Biochemist: How does a minibinder hold a surface where greasy side chains lie among lysines, arginines and exposed loop backbone? That is the problem on this TlpA family protein disulfide reductase from Sphingobacterium.

The target sequence: LCLSAQTPRKDSGVEGLLTNRPLNIGDAMPDDFWEQEFMIYNNGVLSKSNLSAYKGKLLVLDFWSTTCSPCLIHQSEINHYKKLYGDNINVVMVNPVITRDNLQKIDKLNAALKNRALAIHSIYSIIEDDYLHRLFPFNGFPFYVWIHPNGNIQTYTMRNLLDRHYQAPFIDPVILNAD

The starting binder, our first reference: MPDLREILEALAEAGATAEDLMYAAAEWAQENGYYDDDADVYSYDGVEVALDFFIEALEMVDEVLKEVRQ

In silico complex, binder last:
């Protein structure tokens, strides 16, 4: 079922904006990643920002689409862990252009999430992403990339590791080393 | 969506969470053709759900949980 992470990779030379080779576990995020400007959707408000505020912190890129029910349902558990660990875990949703989502769909979903038993509340996401999705070997959703505070890719997976019924084997060492 | 509501009611009476109910709704939607043909993605849980259906399911899950657990 998973065709991405196990696919053999070409020897990479120069990368970042090139789409010839996905990044591997253990690679550093490209230098230009931290200064890349992204379109941010936050509860109906659009802005542009980079992710440099997360440099030095555990960062999880959470790839989703409006038609991915597991992506959305997982947000309830992810929100639990964001509350539990505060700034020690930073999760940023990413909606790439390949989803064919648009602002109208995202606004509609955002409005529908208010005050539900499934406690997601609102959408905070990079949208219209053409940069991040090219760096990683996925072809389906959900997809999660865990970036260690040192800037290296710690792992990537299609499974939500922020789940009360699953214990991520590497999260405790990172949390214990954070302030 | 009468058959879906009955399924969700039974699950809620058995103690299922909102997350469980939403997964059940998503499975029902796939089995009954309520998915977005334009989705160019593979769901890891094997379910694709049309956005409109997901939104209706959120409301139904709320109603079911209120009725079963008052």
């Amino acid at each position: 079922l998973c065709l991405s992470a196990q696919t053999p990779r070409k020897d990479s030379g120069v990368e970042g904006l090139l789409t010839n080779r996905p990044l591997n576990i253990g690679d550093a995020m490209p230098d230009d990643f931290w200064e890349q400007e992204f379109m941010i959707y936050n509860n109906g408000v659009l802005s542009k920002s980079n992710l440099s505020a997360y440099k030095g912190k555990l960062l999880v890129l959470d790839f989703w689409s409006t038609t991915c029910s597991p992506c959305l349902i997982h947000q309830s558990e992810i929100n639990h862990y964001k509350k539990l660990y505060g700034d020690n875990i930073n999760v940023v949703m990413v909606n790439p252009v390949i989803t064919r989502d648009n602002l109208q769909k995202i606004d509609k979903l955002n409005a529908a999430l208010k005050n539900r038993a499934l406690a997601i509340h609102s959408i905070y996401s990079i949208i219209e992403d053409d940069y991040l999705h090219r760096l990683f070997p996925f072809n389906g959703f959900p997809f999660y990339v865990w970036i260690h505070p040192n800037g290296n890719i710690q792992t990537y997976t299609m499974r939500n590791l922020l789940d009360r019924h699953y214990q991520a084997p590497f999260i405790d060492p990172v949390i214990l080393n954070a302030d | 969506m009468p058959d879906l509501r009955e399924i969700l009611e039974a699950l809620a009476e058995a103690g299922a969470t909102a997350e469980d109910l939403m997964y059940a709704a998503a499975e029902w939607a796939q089995e009954n053709g309520y998915y977005d043909d334009d989705a160019d993605v593979y769901s890891y849980d094997g379910v694709e759900v049309a956005l409109d259906f997901f939104i209706e399911a959120l409301e139904m899950v709320d109603e079911v949980l209120k009725e079963v657990r008052q």

Structural biologist: It has to cover the nonpolar patches while satisfying the polar groups beside them. All the structures and binding outcomes here are computed, and none is measured.

Biochemist: What happens with binder Ala18 to Phe and Asp38 to Asn?

Structural biologist: Predicted affinity decreases sharply. In the reference, Ala18 in helix 2 rests against target Ala117, and loop residue Asp38 grazes target Arg100. The variant has no reliable pose, so crowding by the ring or loss of the charge is only a guess.

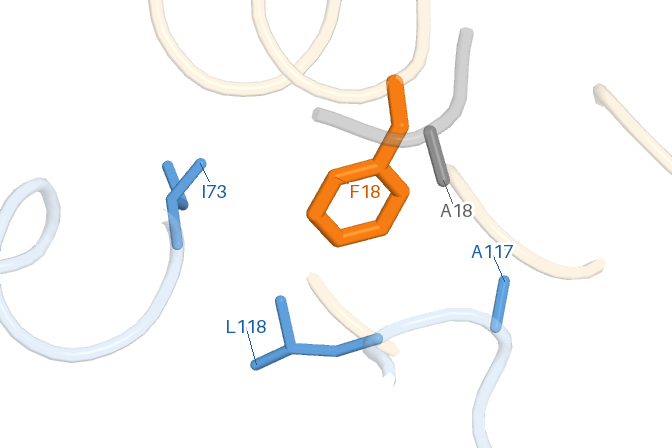
Ala18 to Phe near target Ile73, Ala117 and Leu118, with old side chains gray, new ones orange and target residues blue. In every panel, a dashed line is a polar contact in that particular model; only those that persist from model to model count as bonds in the text.

Biochemist: And Ala18 to Arg with Phe54 to Tyr?

Structural biologist: Predicted affinity falls steeply, and the placement is uncertain. Phe54 in helix 3 normally lies against target Ser69, Leu72 and Leu109. A hydroxyl might be unwelcome in that largely nonpolar setting, but the long arginine could equally be responsible.

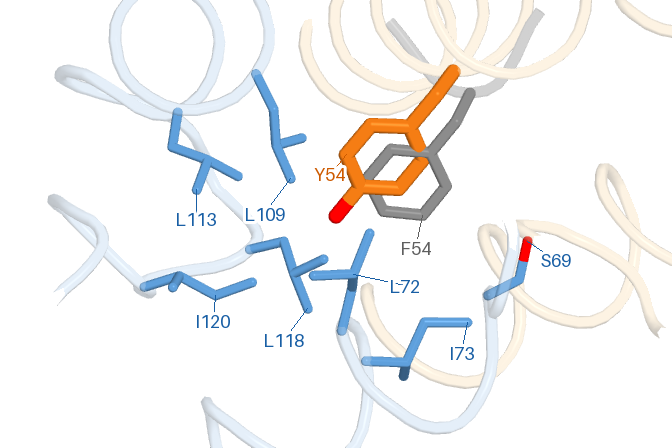
Phe54 to Tyr, laid onto the reference pose, near target Ser69, Leu72 and Leu109.

Biochemist: What about Glu48 to Asp and Ile55 to Tyr?

Structural biologist: A large decrease in predicted affinity follows, with no dependable pose. Of these helix 3 residues, Glu48 only brushes target Thr67, whereas Ile55 fits against target Lys108 and Ala112. Tyrosine may be too bulky there, though it isn't tested alone.

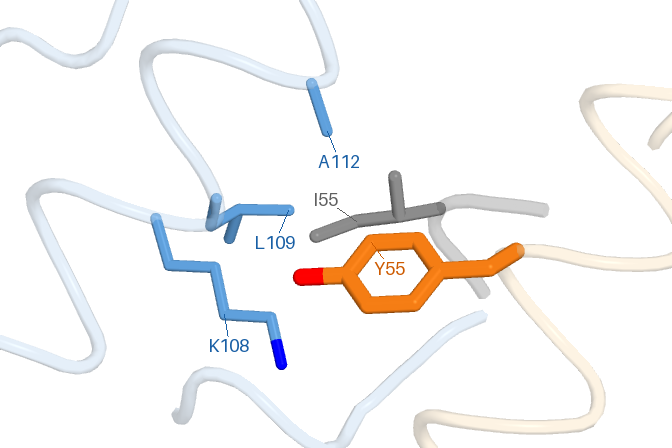
Ile55 to Tyr beside target Lys108, Leu109 and Ala112.

Biochemist: How do Val47 to Ala and Leu51 to Ile fare?

Structural biologist: Predicted affinity increases, making this the reference. Ile51 keeps leucine's contacts with target Thr66, Lys105 and Leu109 and adds Lys108, while position 47 stays marginal. The binder shifts, bringing its Ala50 onto target Thr67 and Phe54 onto Ile73, but breaking its Asp40 salt bridge to Arg100. The reshaped helix 3 face may seat better.

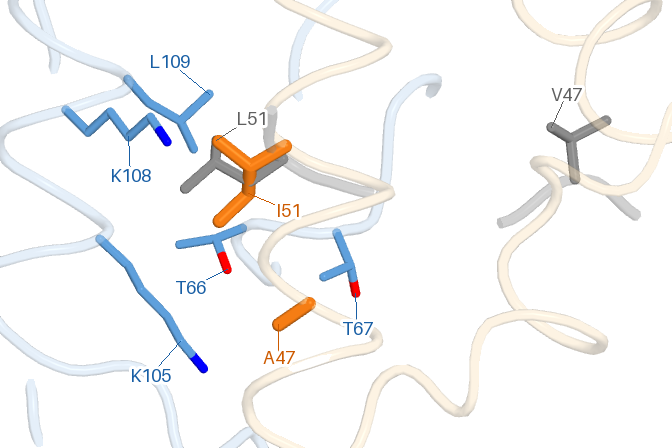
Leu51 to Ile and Val47 to Ala near target Thr66, Thr67, Lys105, Lys108 and Leu109.

Biochemist: What of Tyr35 to Glu, Ala39 to His and Asp40 to Leu?

Structural biologist: They greatly decrease predicted affinity and leave the pose unresolved. None of these loop positions steadily touches the target in the reference, so contacts offer no explanation.

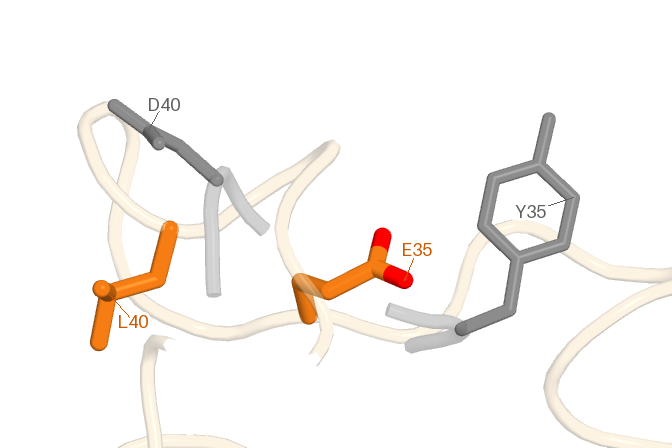
Tyr35 to Glu and Asp40 to Leu, laid onto the reference pose, with no target residue nearby.

Biochemist: And Pro2 to Glu with Lys66 to Ala?

Structural biologist: Predicted affinity is essentially unchanged. These positions in helices 1 and 3 are off the interface before and after, although binder Ile51 loses contact with target Lys108.

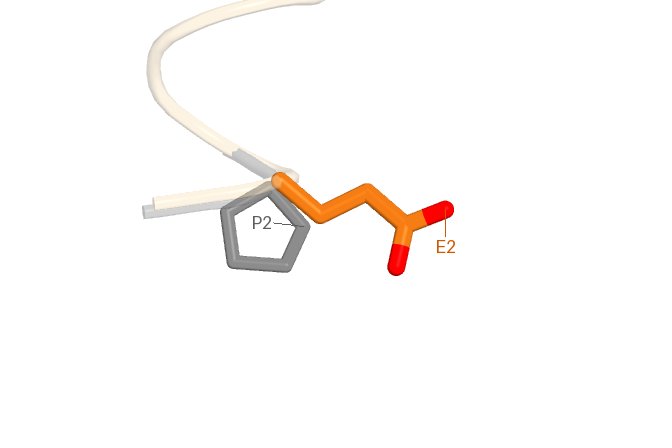
Pro2 to Glu, with no target residue close enough to draw.

Biochemist: Suppose we take just Tyr35 to Glu and Ala39 to His?

Structural biologist: Predicted affinity drops heavily, again without a trustworthy pose. The collapse therefore doesn't require Leu40. Neither original residue holds the target, so an effect on loop shape is possible but unproven.

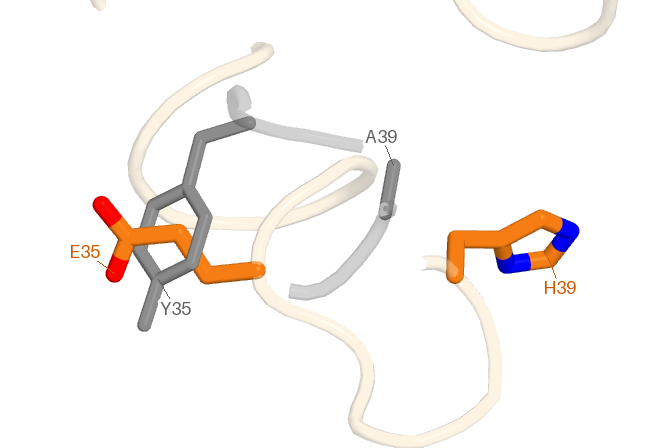
Tyr35 to Glu and Ala39 to His, laid onto the reference pose, with no target residue nearby.

Biochemist: What about Ala39 to His with Tyr44 to Glu?

Structural biologist: Here predicted affinity increases, and both join the reference. Tyr44, at the start of helix 3, leans on target Lys105; glutamate forms a salt bridge with it instead. His39 makes no lasting contact, while binder Glu19 and Tyr23 regain target Ile73 and Pro70. Charge pairing is a plausible cause, though it isn't isolated.

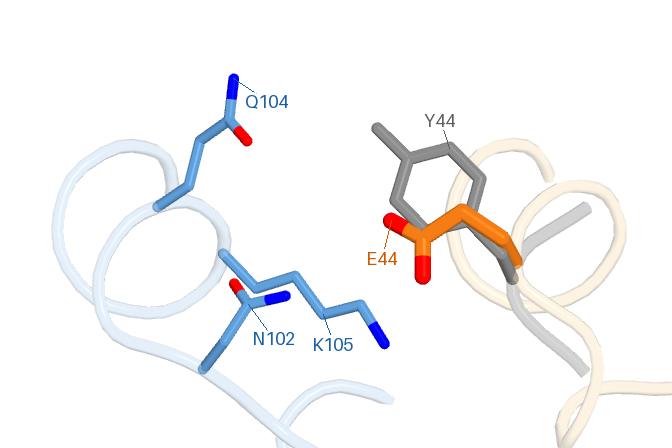
Tyr44 to Glu near target Asn102, Gln104 and Lys105.

Biochemist: And Tyr35 to Glu, Asp37 to Pro and Val41 to Asn?

Structural biologist: Predicted affinity holds level. Position 35 loses its faint touch on target Ser69. Asn41 gives up valine's contact with target Thr67, but Pro37 and binder Asp36 now meet that threonine, perhaps compensating.

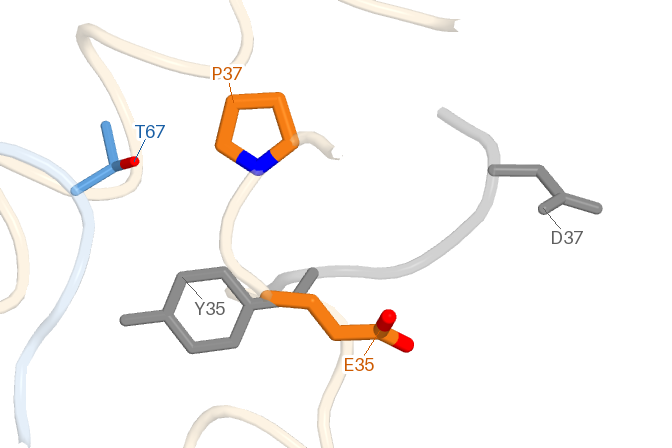
Asp37 to Pro and Tyr35 to Glu, with the old binder laid onto the new pose and target Thr67 drawn.

Biochemist: What if Val41 stays, with only Tyr35 to Glu and Asp37 to Pro?

Structural biologist: There is no appreciable change in predicted affinity. Glu35 hydrogen-bonds to target Ser69, Pro37 stays clear, and the regained helix 2 contacts lapse. Glu35 is tolerated here, so its effect seems to depend on the surrounding sequence.

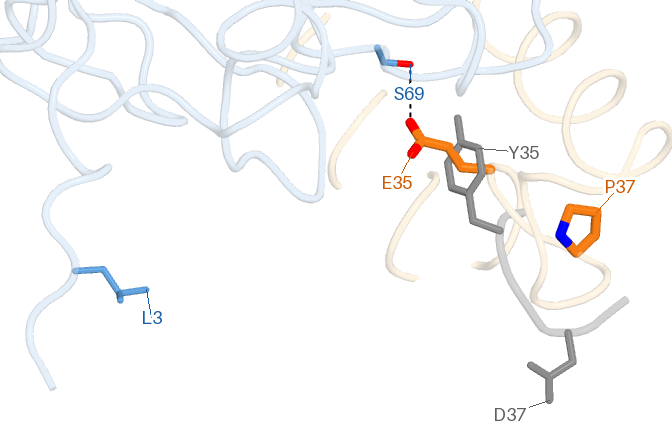
Tyr35 to Glu and Asp37 to Pro, with target Leu3 and Ser69.

Biochemist: How about Ala18 to Val, Tyr23 to Met and Ala47 to Val?

Structural biologist: Predicted affinity stays about the same. Val18 meets target Ala117 and Leu118 as alanine does. Met23 keeps target Pro70 and Ile73 but loses His74, hydrogen bond included, while Val47 settles against target Thr67 and Lys105. Gains and losses may cancel.

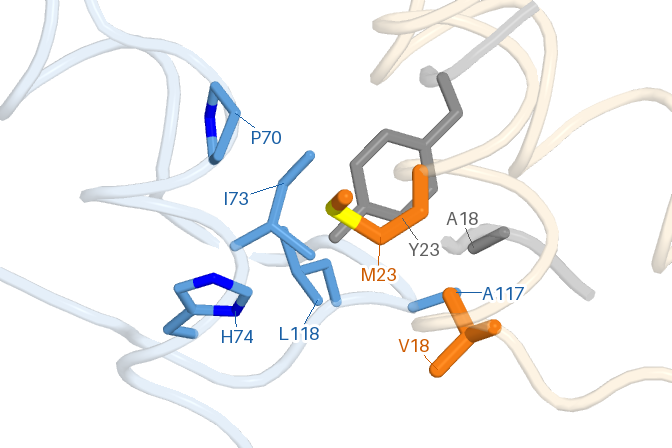
Tyr23 to Met and Ala18 to Val near target Pro70, Ile73, His74, Ala117 and Leu118.

Biochemist: And Glu19 to Gly, Tyr23 to Phe and Tyr35 to Ser?

Structural biologist: These leave predicted affinity much as it is. Gly19 removes a negative charge near target Glu77 but sacrifices packing, and Ser35 makes no steady contact. Phe23 retains target Pro70, Ile73 and His74 without the hydrogen bond, suggesting that the hydroxyl is dispensable.

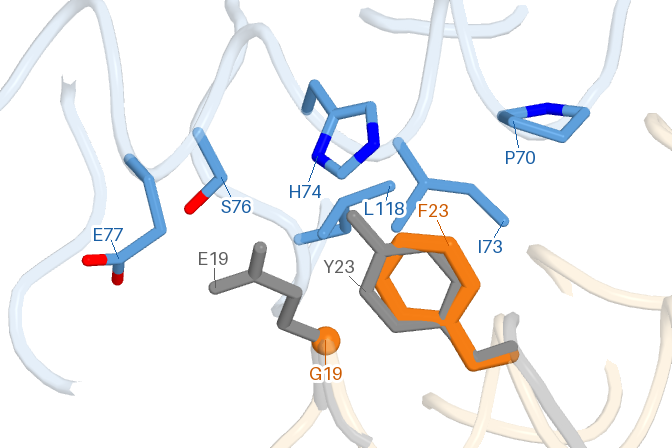
Tyr23 to Phe and Glu19 to Gly near target Pro70, Ile73, His74 and Glu77.

Biochemist: What do Ala50 to Ser and Glu59 to Phe do?

Structural biologist: They decrease predicted affinity. In helix 3, Ser50 loses alanine's contact with target Thr67, and Phe59 rests on target Arg116 where glutamate makes a salt bridge. The pose moves, and binder Ile51 and Leu58 lose Lys108 and Arg116 respectively. Either substitution could be the cause.

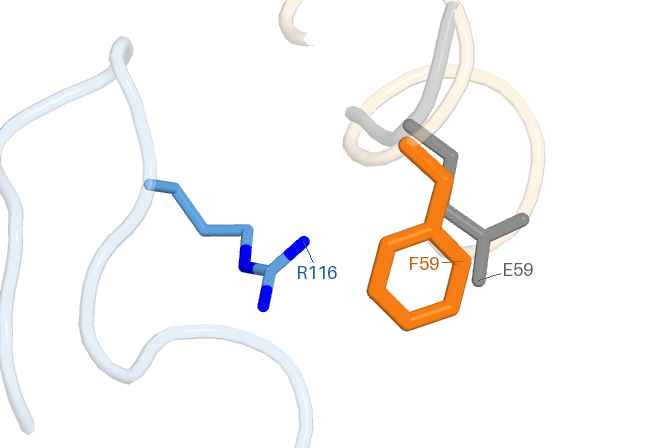
Glu59 to Phe beside target Arg116.

Biochemist: And Asp40 to Leu with Glu59 to Asp?

Structural biologist: Predicted affinity hardly moves, so the reference stands. Asp59 preserves the salt bridge. Unlike aspartate, Leu40 reaches target Thr99 and Phe141, and the binder loop gains backbone hydrogen bonds to Ser65, Thr67 and Phe141. Lost helix 2 contacts with target Pro70 and Ile73 may offset this.

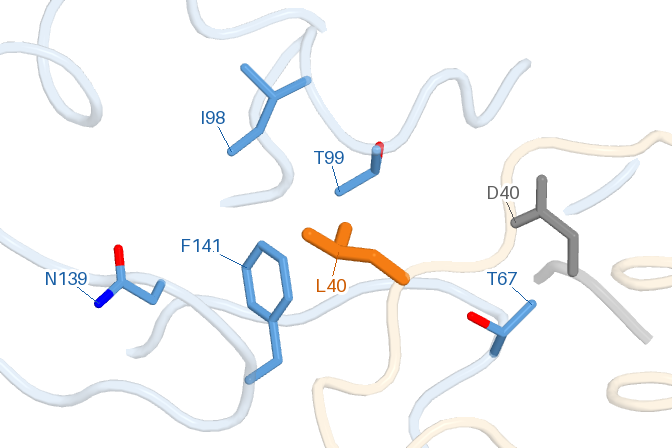
Asp40 to Leu near target Thr99 and Phe141, with the old binder laid onto the new pose.

Biochemist: What about Gln30 to Arg together with Asp40 to Leu and Glu59 to Asp?

Structural biologist: Predicted affinity increases, and all three enter the reference. Leu40 covers target Phe141, and Asp59 still pairs with Arg116. Binder Asp38 meets target Gly140 and bonds backbone to backbone with Phe141, while helix 2 loses some contacts but brings Ala26 onto Pro70. Only Arg30 distinguishes this from the previous variant, yet like glutamine it has no steady target contact, so its contribution is presumably indirect.

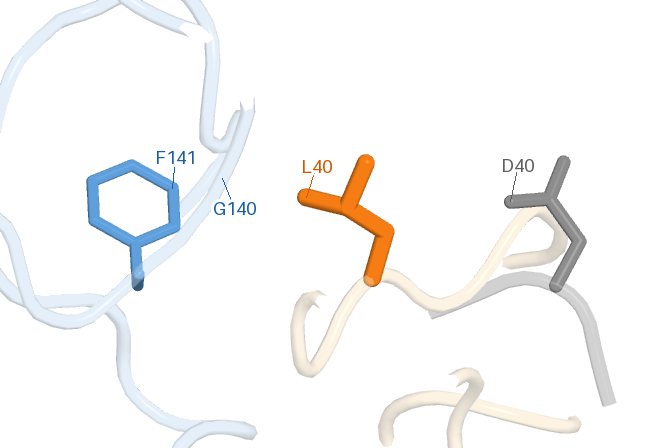
Asp40 to Leu near target Gly140 and Phe141, with the old binder laid onto the new pose.

Biochemist: And Asp3 to Glu with Met60 to Ile?

Structural biologist: That pair decreases predicted affinity. Neither position, in helices 1 and 3, engages the target before or after. Binder Ala26 and Asp38 slip off target Pro70 and Gly140, for reasons the contacts don't reveal.

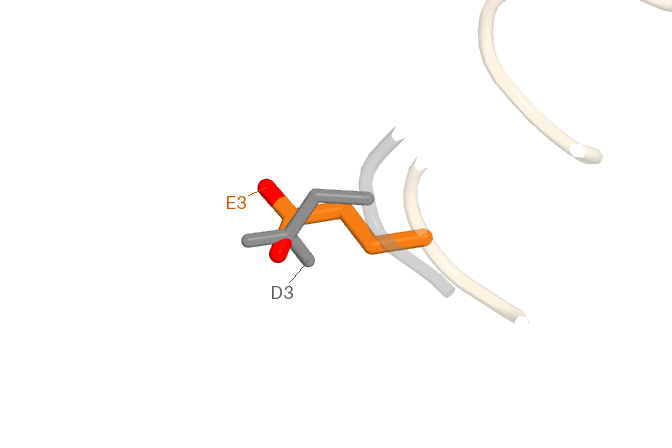
Asp3 to Glu, with no target residue close enough to draw.

Biochemist: Which design comes out best overall?

Structural biologist: The one carrying Arg30, His39, Leu40, Glu44, Ala47, Ile51 and Asp59. Its predicted affinity is far above the start's, with a confidently modelled interface.

Its sequence: MPDLREILEALAEAGATAEDLMYAAAEWARENGYYDDDHLVYSEDGAEVAIDFFIEALDMVDEVLKEVRQ

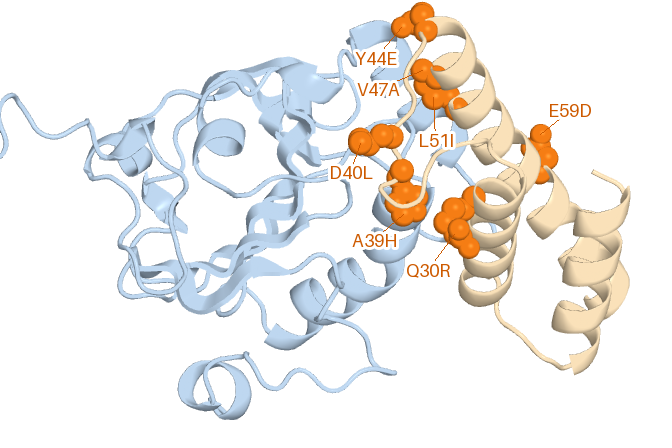
The final complex, with the target pale blue, the binder pale orange and side chains that differ from the start as orange spheres.

Biochemist: So what does this target want?

Structural biologist: The predictions favor a nonpolar helix 3 face, with binder Ile51, Phe54, Ile55 and Leu58 covering target Leu72, Leu109, Ala112 and Leu118. Acids flank it: binder Glu44 pairs with target Lys105, Asp52 with Lys108, and Asp59 and Asp62 with Arg116. Helix 2 supplies a small side chain at 18 and hydrophobic ones at 22 and 23 over target Ile73. In the binder loop, Leu40 and the Asp38 backbone hold target Phe141, while His39 hydrogen-bonds to its backbone and to Thr67.

They disfavor variants with bulky residues at 18, tyrosine at 54 or 55, or serine at 50 paired with loss of the acid at 59, although each warning comes from combined substitutions. Loop changes need judging in context, as do positions that never touch the target.